User: The target is the RNase H domain of the Gag-Pol polyprotein from avian leukosis virus subgroup A: PVPGPTAFTDASSSTHKGVVVWREGPRWEIKEIADLGASVQQLEARAVAMALLLWPTTPTNVVTDSAFVAKMLLKMGQEGVPSTAAAFILEDALSQRSAMAAVLHVRSHSEVPGFFTEGNDVADSQATFQAY

The starting nanobody is: QLQLVETGGGLVKPGGSLRLSCVVSGFTYRYIWLAWVRQAPGKELEWVSDILWGFSLIYYADSVKGRFTISTDNAKNTLYLQMSSLKPEDTAVYYCARRLDRNSDTMDYWGQGTQVTVSS

Predicted complex (target, then binder):
């Protein structure tokens, strides 16, 4: 984690939507990313990319339950950018940032309220990715 | 380098409609925060609307909600502001600008502006 705001991401194959959720003062903001033709992995990559662009000049935490995105970001930091659409989307978002981002991989949530209870309650998240 | 050029301003009667365009050229990201900002005569700059291009994440100032619509056209690299139910209070120079951060009022690229005058 880094000192700064947190955005939470998720996606559902049953609804064909990615979701980004964050706090604005006392209120939760939510944005859906719909694409019937996209896999859940593609939707999670797009959700993480949007989250990375919410505060490009502020240290930001992005929470994902996607092992796919978490592994891709780790590989990008170690081995360079793979030539996949998801990697290009994530790289575009990261390259526009001037502040640090941490991508925190947490276990999948089966219920939306549990996922959004508190950012600080991701204590079982041990995956941290420093992008820049 | 990123360039922003506004067009579409003019004189319109109260209750009328007008569509502003902002052509984006130069250094282009896949996703970019763009804003419409206006300045009425003798007044400070007033933010009107934001969009995160690529995700259609859109915000409006309370003074224009329900009357103005921001949108984009990827094929034309153009940002639009559709204004309807125009009031004399909407008279201003309208700028499109690149917003650096949601938590900052800092814009690092500005267009030249286009004049909108709402008068009977």
């Amino acid at each position: 984690p880094v000192p700064g705001p947190t955005a939470f991401t998720d996606a559902s194959s049953s609804t064909h939507k990615g979701v980004v959720v964050w706090r604005e003062g006392p209120r939760w903001e939510i944005k859906e990313i719909a694409d019937l033709g996209a896999s859940v992995q593609q939707l999670e990559a797009r959700a993480v990319a949007m989250a990375l662009l919410l505060w490009p000049t502020t240290p930001t935490n992005v929470v994902t339950d996607s092992a796919f995105v978490a592994k891709m970001l780790l590989k990008m930091g170690q081995e360079g950018v793979p030539s996949t659409a998801a990697a290009f989307i994530l790289e575009d978002a990261l390259s526009q940032r001037s502040a640090m981002a941490a991508v925190l991989h947490v276990r999948s949530h089966s219920e939306v309220p549990g996922f959004f209870t508190e950012g600080n309650d991701v204590a079982d998240s041990q995956a941290t990715f420093q992008a820049y | 380098q990123l360039q922003l050029v506004e067009t579409g301003g003019g004189l319109v009667k109260p209750g009328g409609s007008l569509r502003l365009s902002c052509v984006v050229s130069g250094f282009t990201y896949r996703y970019i925060w763009l804003a419409w900002v206006r300045q009425a005569p003798g007044k400070e700059l007033e933010w009107v609307s934001d969009i995160l291009w690529g995700f259609s994440l859109i915000y409006y100032a309370d003074s224009v909600k329900g009357r103005f619509t921001i949108s984009t056209d990827n094929a034309k690299n153009t940002l639009y502001l559709q204004m309807s139910s125009l009031k004399p209070e909407d008279t201003a120079v309208y700028y499109c600008a690149r917003r650096l951060d949601r938590n900052s009022d800092t814009m690092d690229y500005w267009g030249q502006g286009t004049q909108v005058t709402v008068s009977s």

How does it sit?

Model: Numbering each chain sequentially, the binder's CDR1 lies against target L53, I89, D92 and Q96. In CDR2, F55 nestles among target I33, R46, A49 and M50, and L57 rests on target W22 and K31. In CDR3, D101 hydrogen-bonds to target loop residues T57 and T58, while R102 forms a salt bridge with target E24. All structures and outcomes here are computed, with no laboratory measurement.

User: True or false: with I32→R and R102→L, the binder no longer binds as well as the start.

Model: True, it is predicted to bind less well. Originally I32 grazes target Q96, and R102 contacts target E24 and L54. The variant cannot be placed reliably, and neither mutation can be blamed alone.

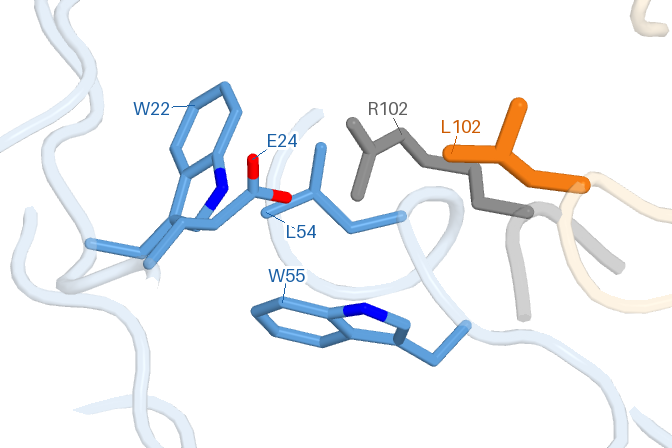
R102→L near target W22, E24, L54 and W55, with the old side chain gray, the new orange and target residues blue. Here and below, any dashes link polar atoms that lie close in one sampled model; the text goes by what most predictions agree on, which may be fewer bonds.

User: Can you tell me whether I32→R alone damages the interface?

Model: No, binding likely holds. R32 hydrogen-bonds to target Q96 while binder Y31 loses its backbone bond there, perhaps an even trade. That implicates R102→L in the previous loss. The start remains the baseline.

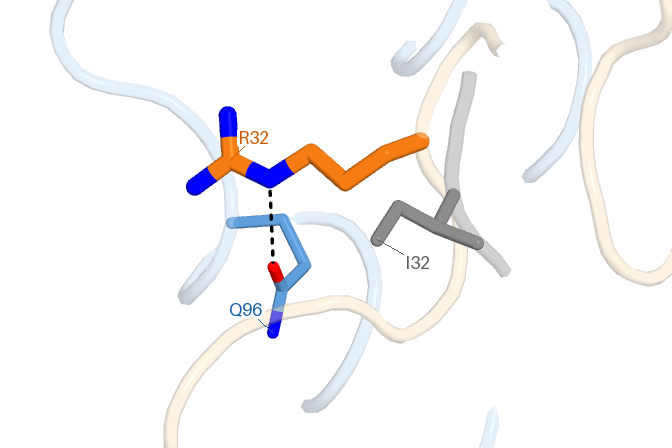
I32→R beside target Q96.

User: Does the S56→A, R102→L variant enhance binding?

Model: No, predicted binding falls, and no dependable pose emerges. S56 bonds to target K31 through its backbone, which alanine could also do, so suspicion falls on leucine's inability to pair with target E24.

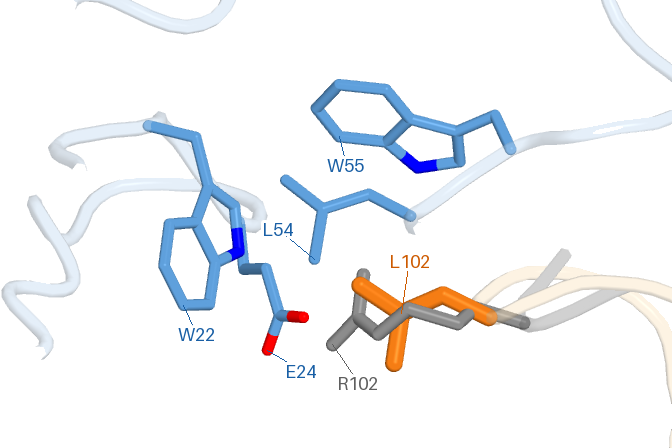
R102→L with target W22, E24, L54 and W55.

User: True or false: I32→Y with L34→M weakens binding.

Model: False; it is predicted to bind about as well. In CDR1, tyrosine only brushes target Q96, as isoleucine does, and position 34 makes no lasting contact either way. Binder R102 loses its salt bridge to target E24, so that bridge alone seems dispensable.

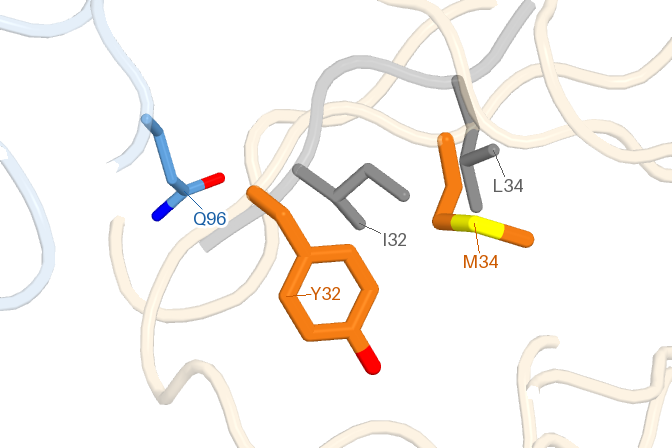
I32→Y and L34→M with target Q96.

User: Would F55→L with R102→L damage the interface?

Model: Yes, binding likely suffers. The variant gives up the aromatic ring against target I33, R46, A49 and M50, along with the arginine by target E24. Its placement is too uncertain to show what either leucine does.

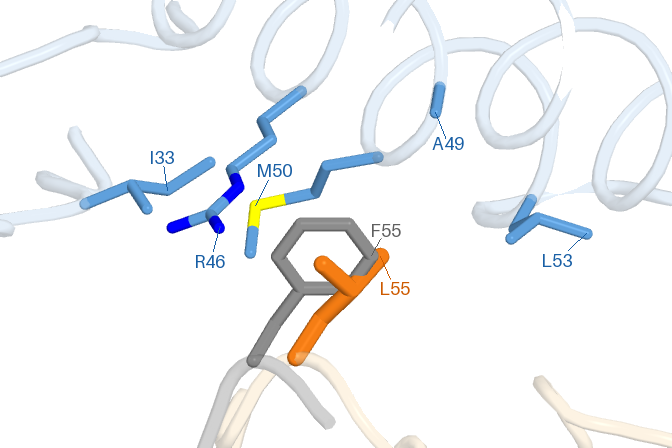
F55→L among target I33, R46, A49, M50 and L53.

User: Does the S104→T, T106→E variant enhance binding?

Model: Yes, it enhances predicted binding and becomes the baseline. Neither CDR3 position touches the target consistently, before or after, so the contacts do not explain the gain.

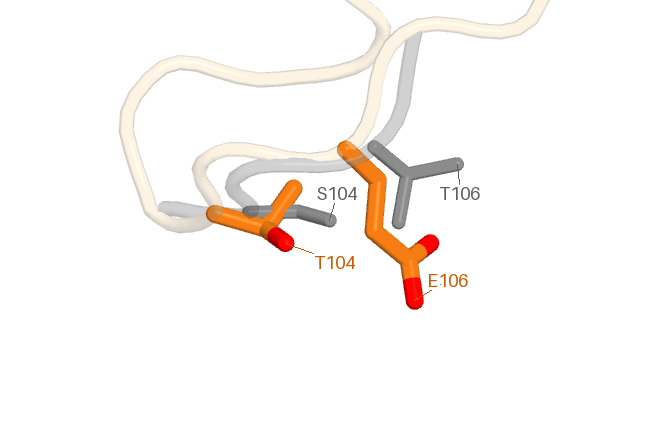
S104→T and T106→E on the binder.

User: True or false: with Y29→F and R102→L, binding falls below this baseline.

Model: Probably true, though the prediction is uncertain. F29 keeps tyrosine's contact with target Q96 and adds S95. L102 gives up the bridge to target E24, lies against target W22, L54 and W55, and bonds backbone to backbone with that L54. Meanwhile binder F55 loses target R46. Neither mutation is adopted here.

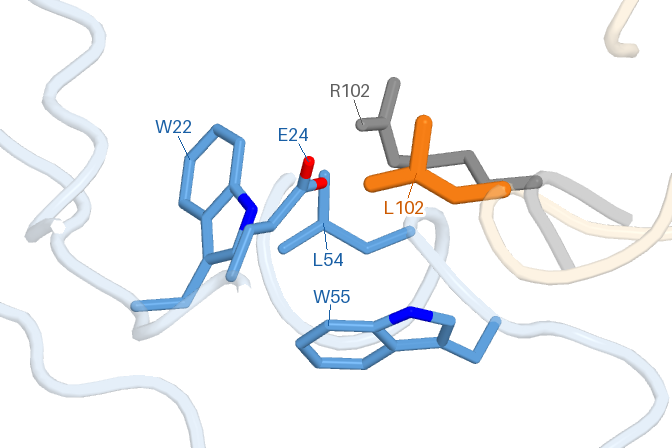
R102→L beside target W22, E24, L54 and W55.

User: Can you tell me whether I32→R, S56→D and R102→L together damage the interface?

Model: No, they likely benefit binding greatly, and this becomes the baseline. R32 bonds to the backbone of target Q96, where I32 has no stable contact. D56 keeps serine's backbone bond to target K31, and its negative charge may suit that lysine. L102 again exchanges the salt bridge for nonpolar contact with target W22, L54 and W55, plus the backbone bond. No mutation earns the credit alone, and leucine's value seems to depend on its companions.

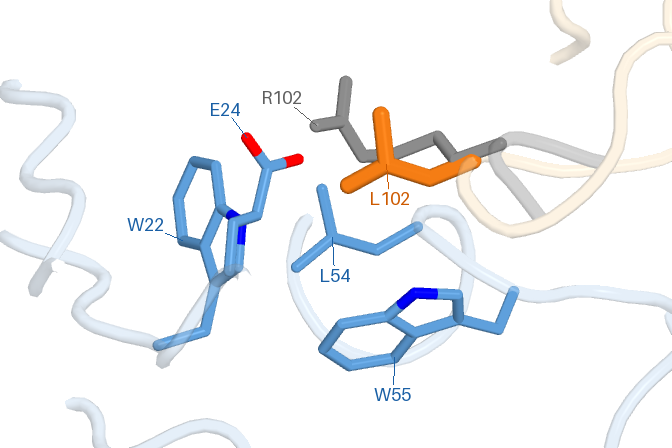
R102→L alongside target W22, E24, L54 and W55.

User: Does the L57→S variant enhance binding?

Model: No, it sharply reduces predicted binding. L57 covers target W22, K31 and M50, whereas serine only skims the last two, and binder D56 loses its bond to target K31. A small polar group probably leaves this largely greasy patch unfilled.

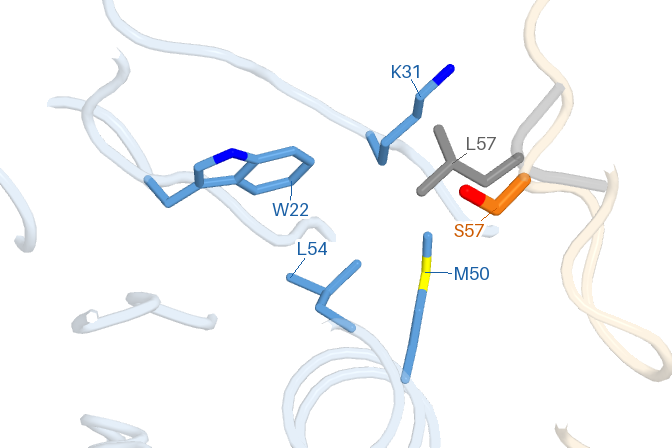
L57→S near target W22, K31, M50 and L54.

User: True or false: with G54→L, the binder no longer binds as well as the baseline.

Model: False; it is predicted to bind better, and the mutation is kept. Glycine offers no lasting contact from this CDR2 position, while leucine reaches I89 on a target helix, plausibly burying nonpolar surface. Binder T28 and Y31 also gain hydrogen bonds to target Q96 and D92, respectively.

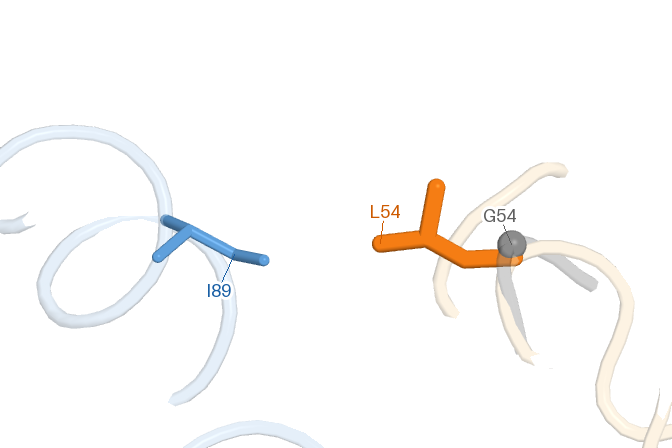
G54→L beside target I89.

User: Would L100→R with D101→S damage the interface?

Model: Yes, binding likely suffers badly, with no trustworthy pose. In the baseline, L100 leans on target T57, and D101 bonds to the backbone and side chains of target T57 and T58. Serine may be too short to sustain that network, though the arginine could also be responsible.

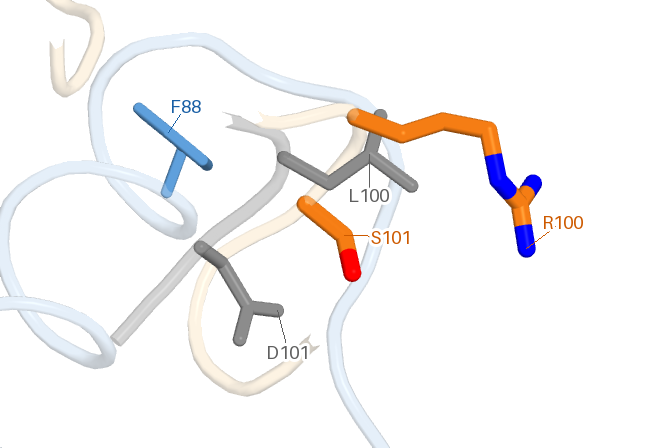
D101→S and L100→R with target F88, the old binder laid onto the new pose.

User: Does the W33→E, Y59→F, D101→W variant enhance binding?

Model: No, predicted binding drops steeply, and the binder's position becomes unclear. W33's hydrogen bonds to the backbone of target L53 and L54 and D101's loop network look like bigger stakes than Y59's faint contact with target W22 and E29, but their effects are not separated.

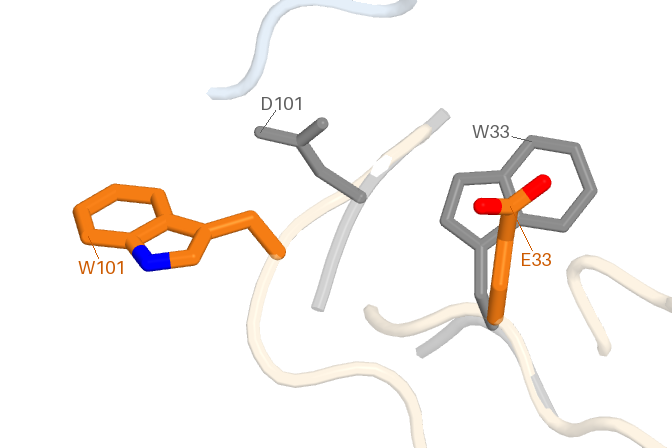
D101→W and W33→E, with the old binder laid onto the new pose.

User: True or false: L102→K with N103→T weakens binding.

Model: False; modelled binding is about equal, and the baseline stays. K102 loses leucine's close fit, only grazing target E24, L54 and W55. Position 103 switches its hydrogen bond from target W55 to T58, which may compensate.

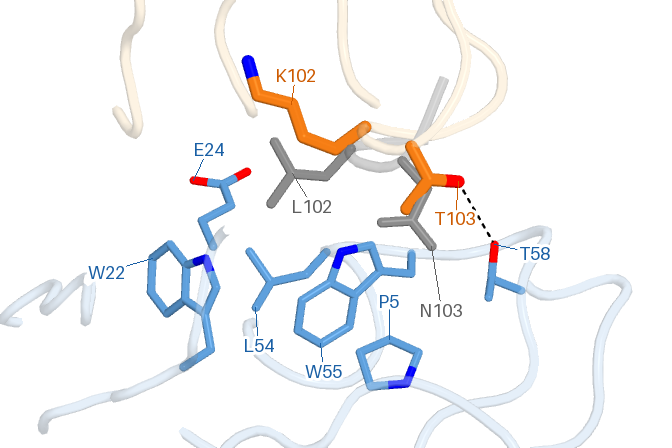
L102→K and N103→T with target P5, W22, E24, L54, W55 and T58.

User: Can you tell me whether R32→H with F55→V damages the interface?

Model: Yes, binding likely suffers severely. H32 hydrogen-bonds to target Q96, which arginine rests against. V55 retains target I33 and M50 but loses R46 and A49. The smaller side chain at 55 is the likelier cause, although it is not tested alone.

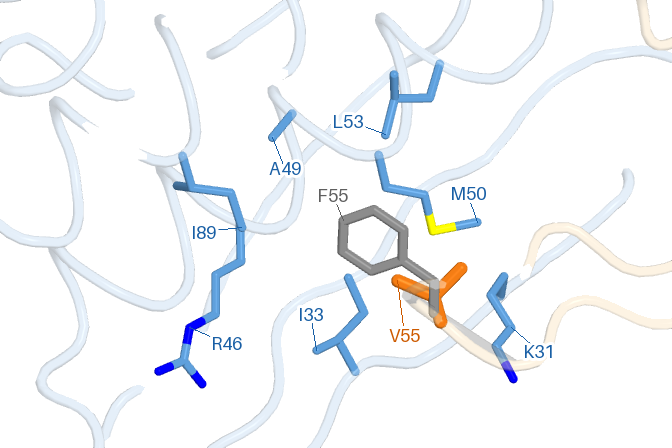
F55→V among target K31, I33, R46, A49, M50, L53 and I89.

User: Does the T28→N variant enhance binding?

Model: No, predicted binding is essentially unaltered, so T28 stays. Asparagine still touches target Q96 but lacks threonine's hydrogen bond. Either that CDR1 bond matters little, or binder Y31's added contacts with target I89 and A93 offset it.

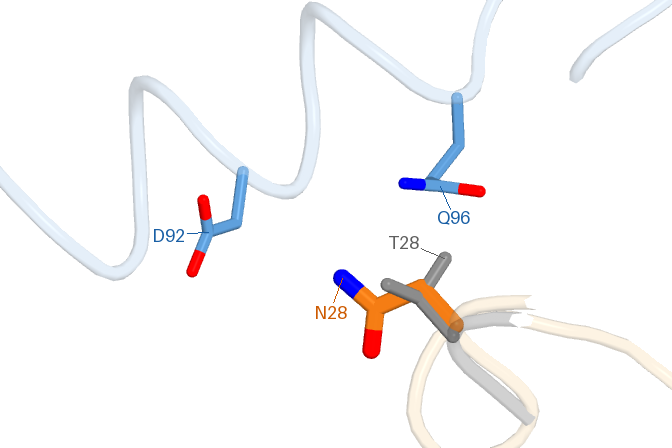
T28→N near target D92 and Q96.

User: True or false: with the reversions L54→G and L102→R, binding falls below the baseline.

Model: True, it is predicted to bind less well. Glycine loses target I89, while arginine regains the bridge to target E24 but leaves W22. The earlier gain from G54→L alone suggests that undoing it explains at least part of the drop.

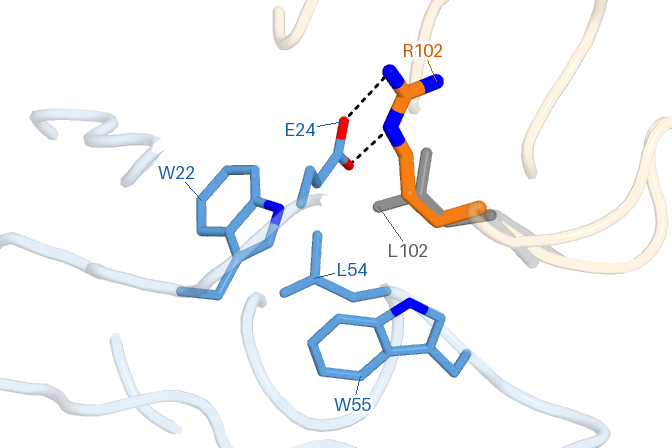
L102→R with target W22, E24, L54 and W55.

User: Would L57→W damage the interface?

Model: Yes, binding likely suffers greatly. Tryptophan reaches target V20, E32, M50 and L54 but abandons leucine's contact with target W22. Binder F55 also loses target A49, and binder D56 its bond to target K31. The bulky ring seems to unsettle CDR2.

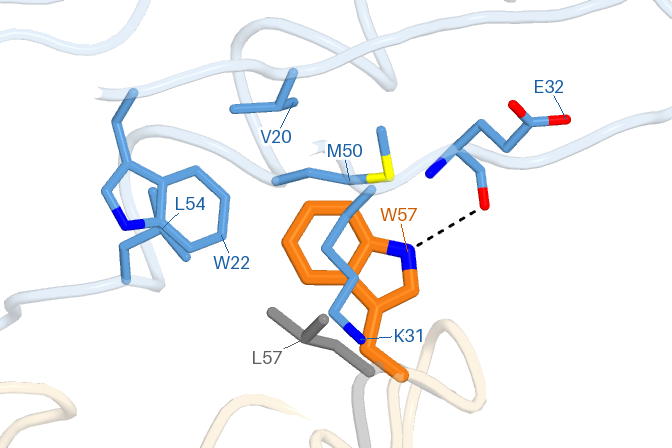
L57→W among target V20, W22, K31, E32, M50 and L54.

User: Does the L34→M, L54→G, L102→R variant enhance binding?

Model: No, it reduces predicted binding. As in the double reversion, contacts with target I89 and W22 go and the bridge to target E24 returns. Position 34 still has no lasting target contact, and methionine brings no evident rescue.

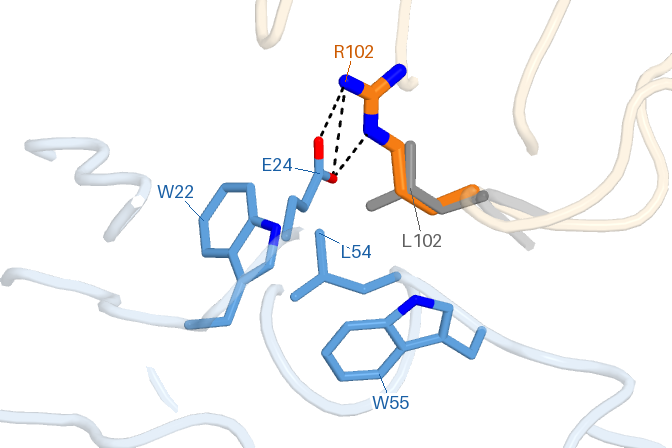
L102→R near target W22, E24, L54 and W55.

User: True or false: Y31→R weakens binding.

Model: True, it is expected to bind less well. Arginine turns tyrosine's hydrogen bond with target D92 into a salt bridge but loses target L53, and binder R32 slips off target Q96. The charge pair apparently cannot replace the ring's nonpolar contact.

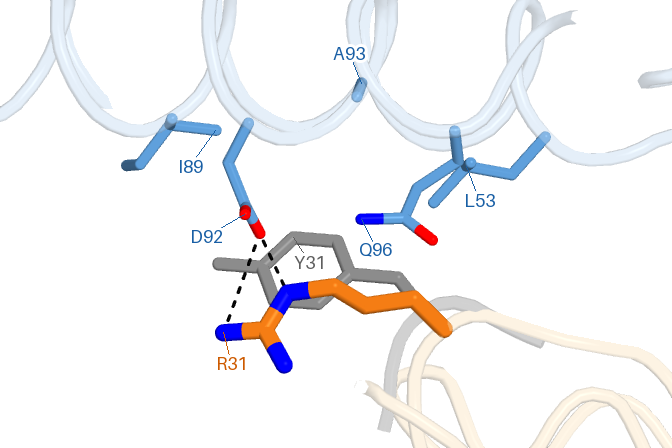
Y31→R with target L53, I89, D92, A93 and Q96.

User: Which design is best overall?

Model: The one carrying I32→R, G54→L, S56→D, R102→L, S104→T and T106→E, predicted to bind far better than the start: QLQLVETGGGLVKPGGSLRLSCVVSGFTYRYRWLAWVRQAPGKELEWVSDILWLFDLIYYADSVKGRFTISTDNAKNTLYLQMSSLKPEDTAVYYCARRLDLNTDEMDYWGQGTQVTVSS

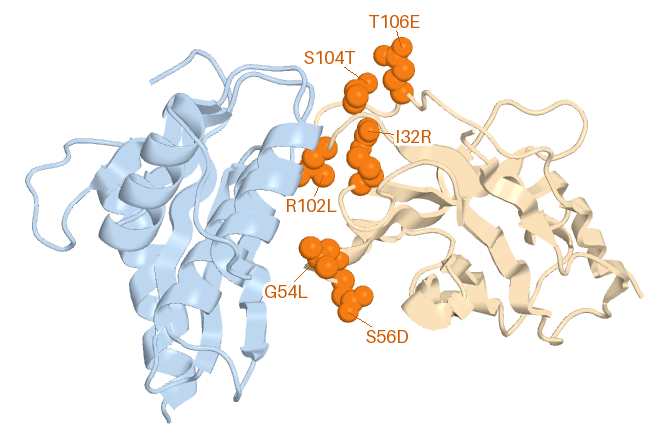
The final complex, target pale blue and binder pale orange, with side chains that differ from the start as orange spheres.

User: What does this target want from a binder?

Model: The predictions favor well-fitted nonpolar side chains in CDR2: leucine at 54 against target I89, phenylalanine at 55 against target I33, R46, A49 and M50, and leucine at 57 against target W22 and K31. In CDR1, they favor aromatics that also hydrogen-bond, with Y31 spanning target L53 and D92, and W33 reaching the target backbone. In CDR3, they favor aspartate at 101 for target T57 and T58. The evidence for binder positions 33, 55 and 101 comes only from combined mutations.

Binder R32, D56 and L102 are favored as a set, on top of T104 and E106, while position 28 tolerates asparagine. The predictions argue against serine or tryptophan at 57, arginine at 31, combinations that shrink F55 or replace D101, and assuming that R102→L helps regardless of the surrounding sequence.